# Editing a minibinder against a Hymenobacter DUF4907 protein

The target is a DUF4907 domain-containing protein from Hymenobacter.

Target sequence: MKKLLFLGACLVALTSQPVMAQTGGPDVIVMSVRMGGLGKTRVVLAYSGGKTEEKMIKNASNSDKAQDEAAAAYQEIIAGLYQQGYSLKSTFVEFQGSVSTLVFVKGQ

Starting binder sequence: DFASYLFPDPDEAELFRLILEIARLKAEIAMLQELIEKYTRKRIFEGGKKGQKYDKPIARNKARVAALQKEVAALLSESFKLYNALVARANQ

Modelled complex:
Amino acid sequence: MKKLLFLGACLVALTSQPVMAQTGGPDVIVMSVRMGGLGKTRVVLAYSGGKTEEKMIKNASNSDKAQDEAAAAYQEIIAGLYQQGYSLKSTFVEFQGSVSTLVFVKGQ
Amino acid sequence: DFASYLFPDPDEAELFRLILEIARLKAEIAMLQELIEKYTRKRIFEGGKKGQKYDKPIARNKARVAALQKEVAALLSESFKLYNALVARANQ
């Protein structure tokens, strides 16, 4: 009887979704955009756990083409976050507008 | 084997083997889901034509997860049938 209770508990545990799955994706993603020198803008995505990814793009102010490319890059990133269930919750700017920060949260 | 050592009743040993196999499959699903998340982040951040190289690995891993989820469901069904039979026998 004790062994059978153990096996039953194991089966019930196997049917449950793990608590980790309910929190498995990041709840918050931050996008930081810094207009820097040499005509380059740094775009960073920060995830929970301290992991970041970055890329450099041309400053939107360099030319009409650079403005188009920057808008396309941001649209792709933001649309991808929405497809994963994030939505934009807050924006703020620092350093007289040279750094823009966008905060995305999962599930509204 | 280890199941037979822990559970001399052959039906209990079989149920334990099913439980271990389900646990193994769920661990593989979790690993694949983590890979899918990684590739999806890379797909999003690289974007455009450059990000398209992740489409095939994402699709392949999603298909594998779906196949494994079907197998887990089938093994869970088999496990509950065996468990219920064992409970009924124990109550005689």
């Amino acid at each position: 009887m004790k062994k059978l209770l153990f096996l039953g508990a194991c089966l019930v545990a196997l049917t449950s979704q793990p608590v980790m799955a309910q929190t498995g994706g990041p709840d918050v993603i931050v996008m930081s955009v810094r207009m820097g020198g040499l005509g380059k803008t740094r775009v960073v995505l920060a995830y929970s756990g301290g992991k970041t990814e970055e890329k450099m793009i041309k400053n939107a102010s360099n030319s009409d083409k650079a403005q188009d490319e920057a808008a396309a890059a941001y649209q792709e990133i933001i649309a991808g976050l929405y497809q994963q269930g994030y939505s934009l919750k807050s924006t703020f700017v620092e350093f007289q507008g040279s750094v823009s920060t966008l905060v995305f949260v999962k599930g509204q | 084997d280890f199941a037979s050592y822990l559970f001399p009743d052959p039906d209990e040993a079989e149920l334990f083997r099913l439980i271990l196999e389900i646990a193994r499959l769920k661990a593989e699903i979790a690993m694949l889901q983590e890979l899918i998340e990684k590739y999806t982040r890379k797909r999003i951040f690289e974007g455009g034509k450059k990000g398209q190289k992740y489409d095939k690995p994402i699709a392949r891993n999603k298909a594998r997860v779906a196949a494994l989820q079907k197998e887990v469901a089938a093994l869970l069904s088999e496990s509950f049938k065996l468990y219920n039979a064992l409970v009924a026998r124990a109550n005689q």

All structures and effects described here are computed, and none has been confirmed by experiment.

## The binder's first loop and long helices

The first design puts aspartate in place of the binder's Pro8, with no predicted change in binding. This loop proline only grazes the target's Lys3, and aspartate makes no lasting contact despite its opposite charge. The starting binder remains the parent sequence, the best so far and the basis for the next edit.

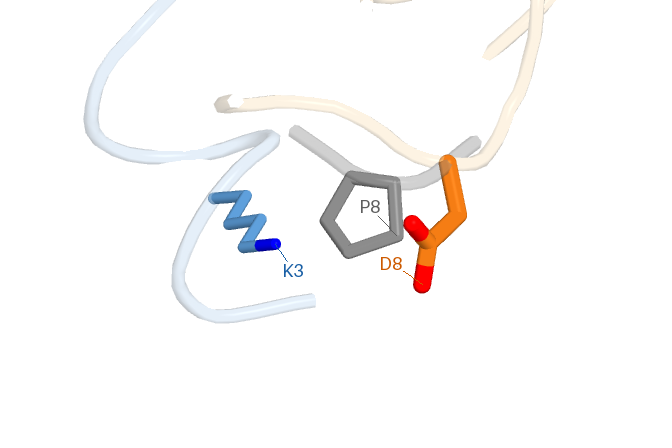
Aspartate in place of Pro8 near the target's Lys3, with the old side chain gray, the new one orange and target residues blue. Throughout, dashed lines are the polar contacts of just the one model drawn; the description keeps to bonds found in a majority of the models.

Lysine in place of Arg60, in the binder's third helix, leaves predicted binding about the same. Both side chains are positively charged, and neither holds a contact with the target. Arginine stays.

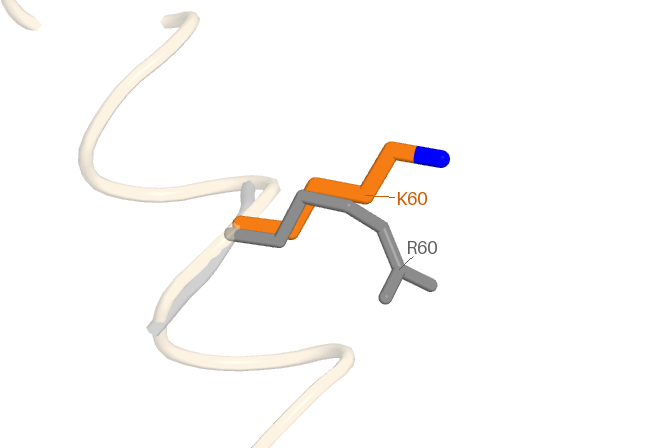
Lysine in place of Arg60, with the old binder overlaid on the new pose and no target residue near enough to show.

Valine in place of Ile19, in the second helix, is also predicted to be neutral. Isoleucine lies against the target's Leu7, Cys10, Leu11 and Leu14. The shorter valine loses Leu7 but keeps the rest, which may be enough for this hydrophobic patch. The edit is not kept.

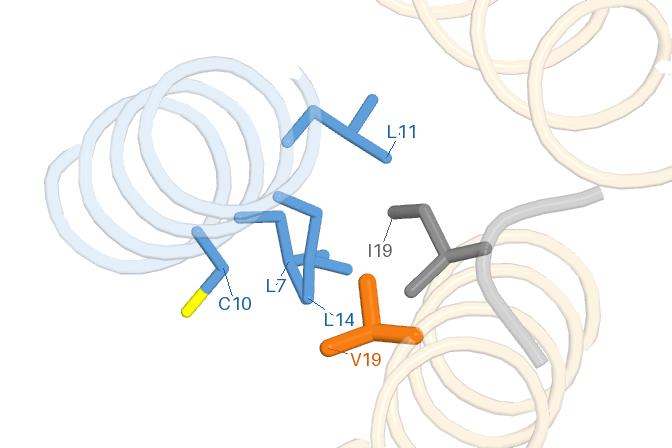
Valine in place of Ile19 beside the target's Leu7, Cys10, Leu11 and Leu14.

## Facing the target's strands

Methionine in place of the binder's Arg41 is predicted to boost binding. Arginine, late in the second helix, rests on the target's Tyr47, while methionine reaches both Tyr47 and Ile29. A flexible, uncharged chain probably suits these largely nonpolar neighbors better. The binder's Glu37 also gains contact with the target's Tyr47 and a hydrogen bond to Ser48. This design becomes the parent sequence.

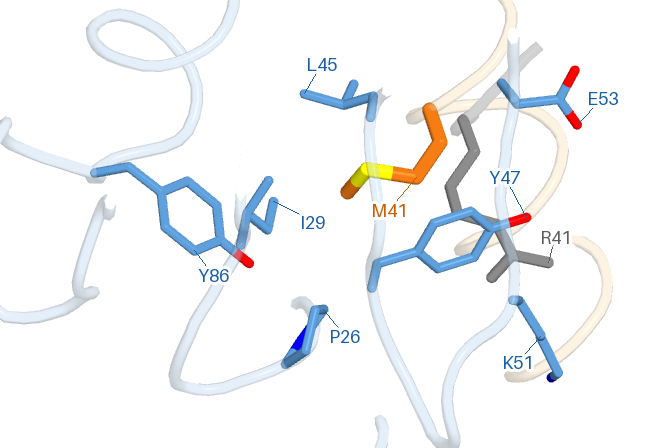
Methionine in place of Arg41 among target residues including Ile29, Leu45 and Tyr47.

With aspartate in place of Glu34, on the same helix, predicted binding holds steady. Glutamate only brushes the target's Lys51, whereas aspartate forms a salt bridge with it. Such pairs often add little when water competes for the charges, which may apply here. Glu34 stays.

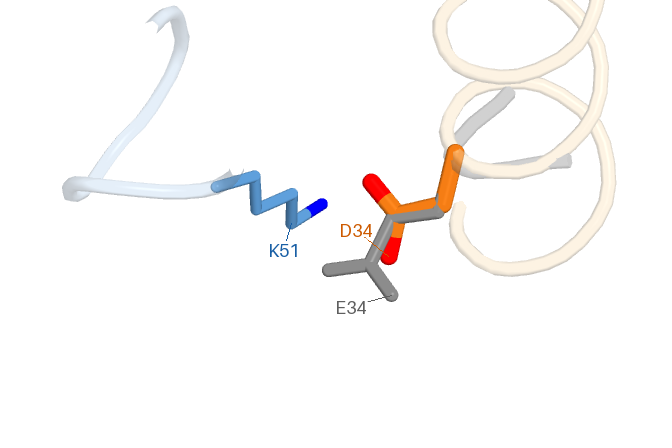
Aspartate in place of Glu34 next to the target's Lys51.

The next design combines glutamine in place of Glu37 with arginine in place of Phe45, and is predicted to diminish binding sharply. In the parent sequence, Glu37 touches the target's Pro26 and Tyr47 and hydrogen-bonds to Ser48. Phe45 covers the target's Val43, Val44, Leu45, Glu53, Glu54, Lys55 and Ile77, with a backbone hydrogen bond to Lys55.

Neither replacement keeps a stable contact, and the binder's Met41 and Lys42 lose partners too. A charged arginine may be ill suited to the nonpolar part of this site, but this design alone cannot separate the edits. Both are dropped.

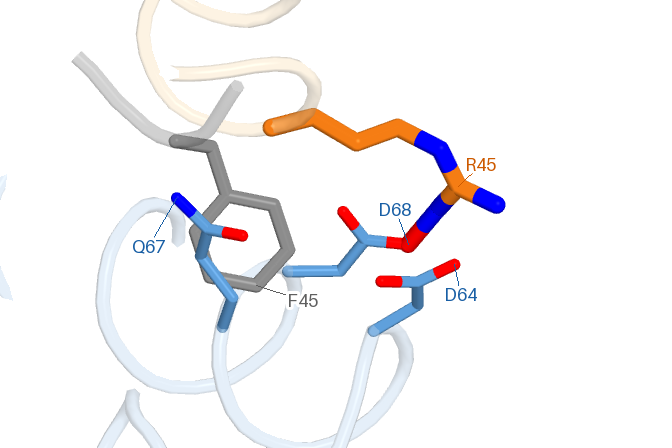
Arginine in place of Phe45 with the target's Asp64, Gln67 and Asp68, the old binder overlaid on the new pose.

## Along the target's leucine-rich helix

Valine in place of Ala23, in the binder's second helix, makes no predicted difference to binding. Both residues merely skim the target's Leu14, so the added bulk finds little to grip. Alanine is retained.

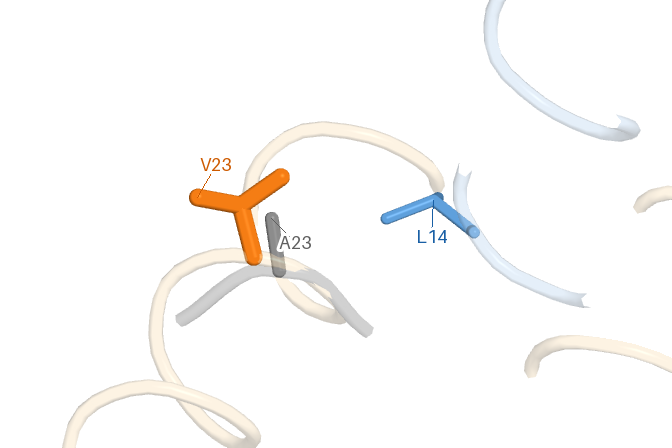
Valine in place of Ala23 near the target's Leu14.

Predicted binding is likewise unchanged by isoleucine in place of Leu86, in the binder's third helix. Either isomer sits against the target's Leu4, suggesting that this contact tolerates different branching. The parent sequence keeps leucine.

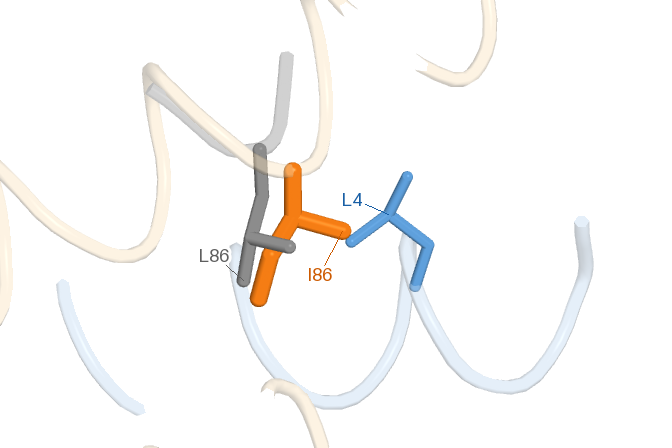
Isoleucine in place of Leu86 against the target's Leu4.

## The end of the binder's second helix

Isoleucine in place of Phe45 is predicted to boost binding. It preserves the packing against the target's Val44, Leu45, Glu53 and Glu54 and the backbone hydrogen bond to Lys55, while giving up Val43, Ile77 and the packing on Lys55. Next door, the binder's Ile44 gains the target's Leu45 and loses Gln84.

A compact hydrophobic side chain may let the helix settle more comfortably, although the contacts alone do not explain the gain. Ile45 joins Met41 in the parent sequence.

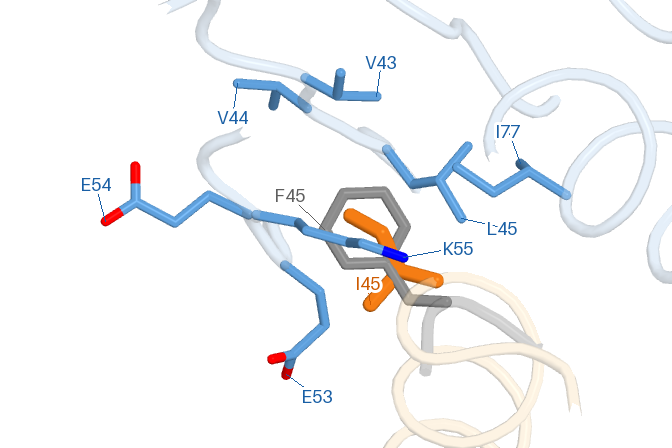
Isoleucine in place of Phe45 among the target's Val43, Val44, Leu45, Glu53, Glu54, Lys55 and Ile77.

## Contacts at both ends of the second helix

Glutamine in place of the binder's Glu12 has no appreciable effect on predicted binding. Both lean on the target's Leu7, a contact that should need no charge. The edit is set aside.

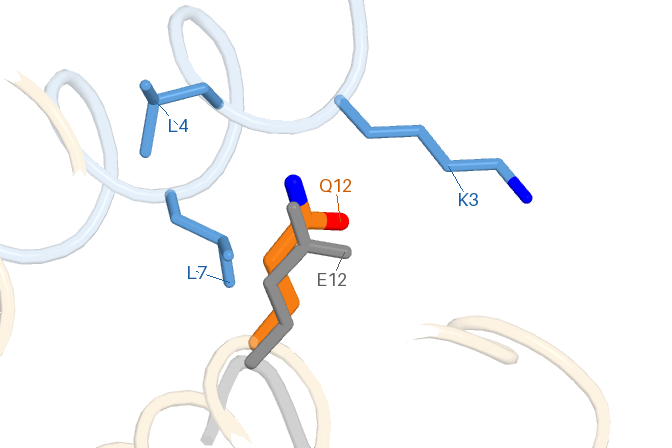
Glutamine in place of Glu12 near the target's Lys3, Leu4 and Leu7.

Phenylalanine in place of the binder's Glu46 leaves predicted binding level. A backbone hydrogen bond to the target's Lys55 gives way to packing against that residue, and the binder's Glu37 loses a salt bridge with the target's Lys51. The gain and losses may cancel. Glu46 stays.

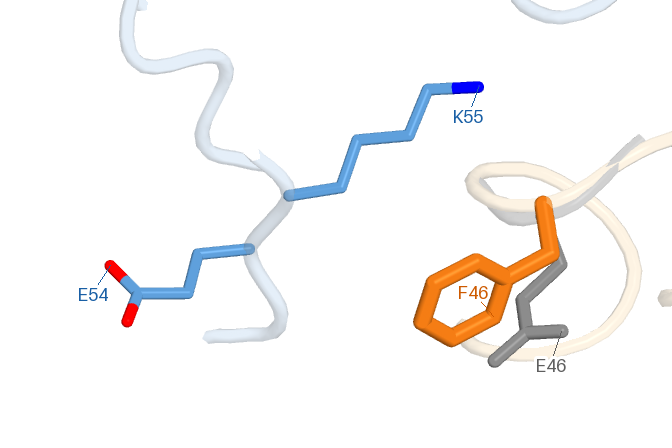
Phenylalanine in place of Glu46 beside the target's Glu54 and Lys55.

Methionine in place of Glu12 is predicted neither to boost nor to diminish binding. It reaches the target's Lys3 and Leu4 as well as Leu7, so touching more residues need not help. Glutamate, glutamine and methionine all seem acceptable here, and the parent sequence is unchanged.

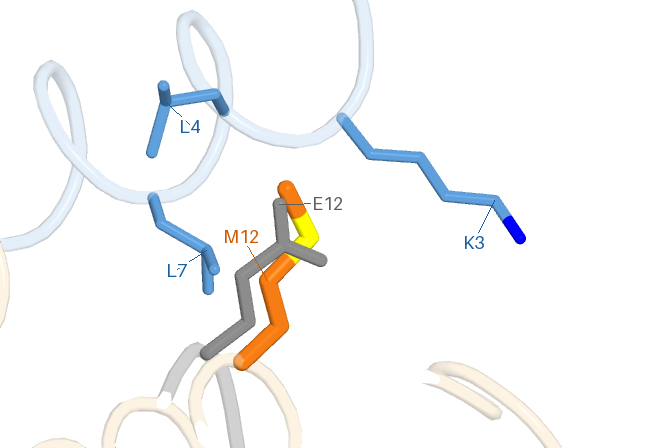
Methionine in place of Glu12 against the target's Lys3, Leu4 and Leu7.

Glutamine in place of Glu37, this time alone, leaves predicted binding much as it is. The amide keeps the contacts with the target's Pro26 and Tyr47 and the hydrogen bond to Ser48, giving up only the salt bridge to Lys51. This points to Arg45 as the likelier cause of the earlier paired loss, though the parent sequence has since changed. Glu37 is retained.

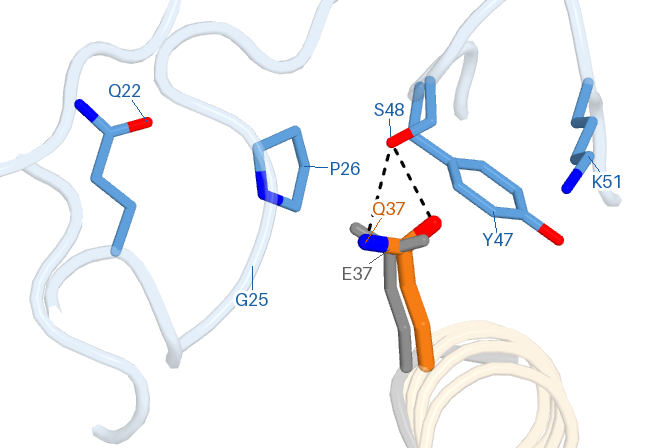
Glutamine in place of Glu37 among target residues including Pro26, Tyr47, Ser48 and Lys51.

## The first loop and third helix

Together, alanine in place of Phe7 and lysine in place of Gly48 are predicted to diminish binding. The binder's Phe7 reaches from its loop to the target's Lys3, Phe6 and Leu7. Alanine holds none of these, and the binder's Glu12 also slips off Leu7.

At position 48, early in the third helix, glycine and lysine both hardly meet the target's Glu76. Losing the aromatic ring is the more visible explanation, but a cost from replacing the flexible glycine cannot be excluded. Neither edit is carried forward.

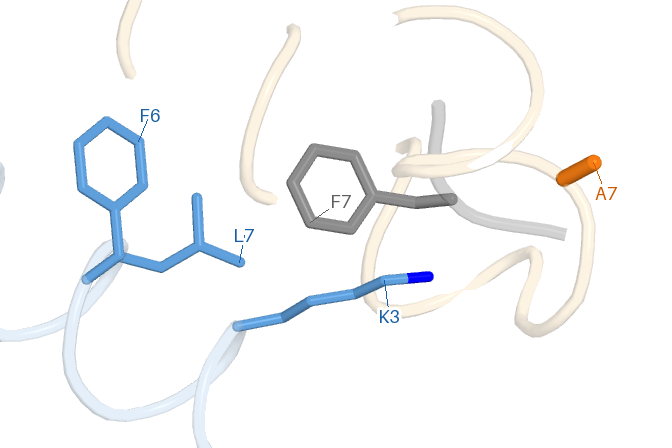
Alanine in place of Phe7 near the target's Lys3, Phe6 and Leu7.

A design with alanine in place of Lys50 and glycine in place of Ser79, both in the third helix, is predicted to boost binding. Position 50 has no persistent target contact in either form. Ser79 presses on the target's Leu11, which glycine scarcely reaches.

Around it, the binder's Leu76 gains the target's Leu14, Phe80 gains Val12, and Lys26 adds a hydrogen bond to the backbone of Ser16. Removing the serine side chain may let the helices sit closer, but neither edit is tested alone. Both enter the parent sequence.

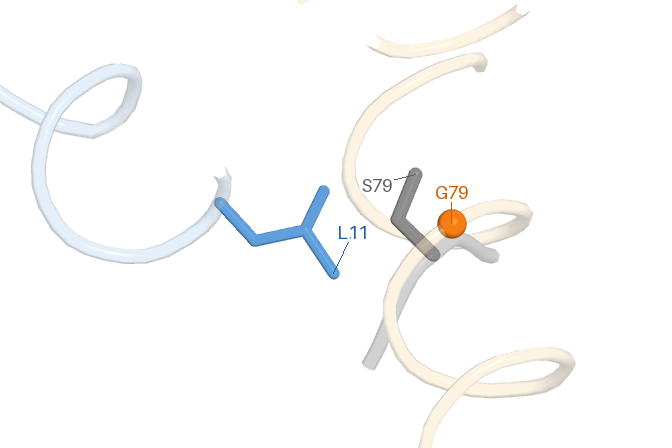
Glycine in place of Ser79 opposite the target's Leu11.

Methionine in place of Gly79 is predicted to diminish binding greatly. It makes contact with the target's Leu11, but the binder's Leu15 and Ile19 both lose that residue, and Ile19 also loses Leu7. The long side chain seems to wedge into a space that accommodates glycine or serine, displacing neighboring contacts. Gly79 stays.

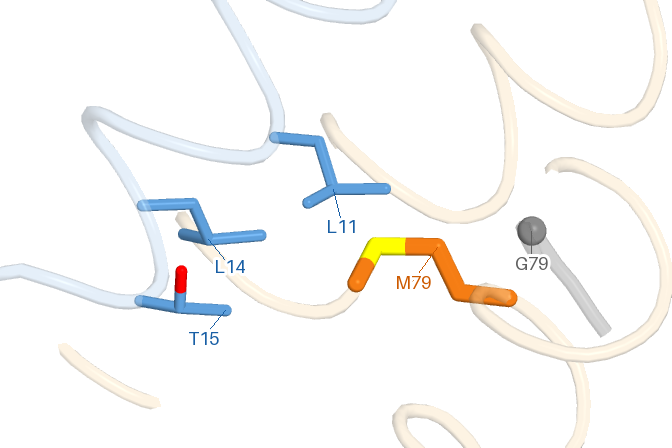
Methionine in place of Gly79 beside the target's Leu11, Leu14 and Thr15.

## The assembled interface

The best design carries Met41, Ile45, Ala50 and Gly79. Its interface is modelled with confidence, and it is predicted to bind far better than the starting binder.

Final binder sequence: DFASYLFPDPDEAELFRLILEIARLKAEIAMLQELIEKYTMKRIIEGGKAGQKYDKPIARNKARVAALQKEVAALLSEGFKLYNALVARANQ

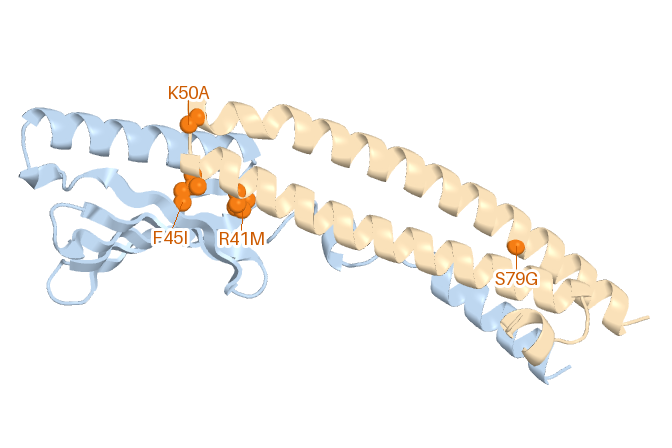
The final complex, with the target pale blue, the binder pale orange and side chains that differ from the start as orange spheres.

Along the target's helix from Leu4 to Leu14, the predictions favor broad hydrophobic cover. The binder supplies it through Phe7, Leu15, Phe16, Ile19, Ile22, Leu76, Phe80, Tyr83, Leu86 and Val87, though most of these are never varied. Position 79, facing the target's Leu11, appears to need a very small residue.

On the target's strands, the predictions favor methionine over arginine at binder position 41, against Ile29 and Tyr47. At position 45 they favor isoleucine over phenylalanine, with its backbone bonded to the target's Lys55. Binder position 37 accepts either glutamate or glutamine as a hydrogen-bond partner for the target's Ser48.

Extra reach at binder position 12 and a salt bridge from position 34 bring no predicted gain. The clearest thing to avoid is bulk at position 79. On the weaker evidence of paired edits, the predictions also argue against arginine at position 45 and against removing the ring of Phe7.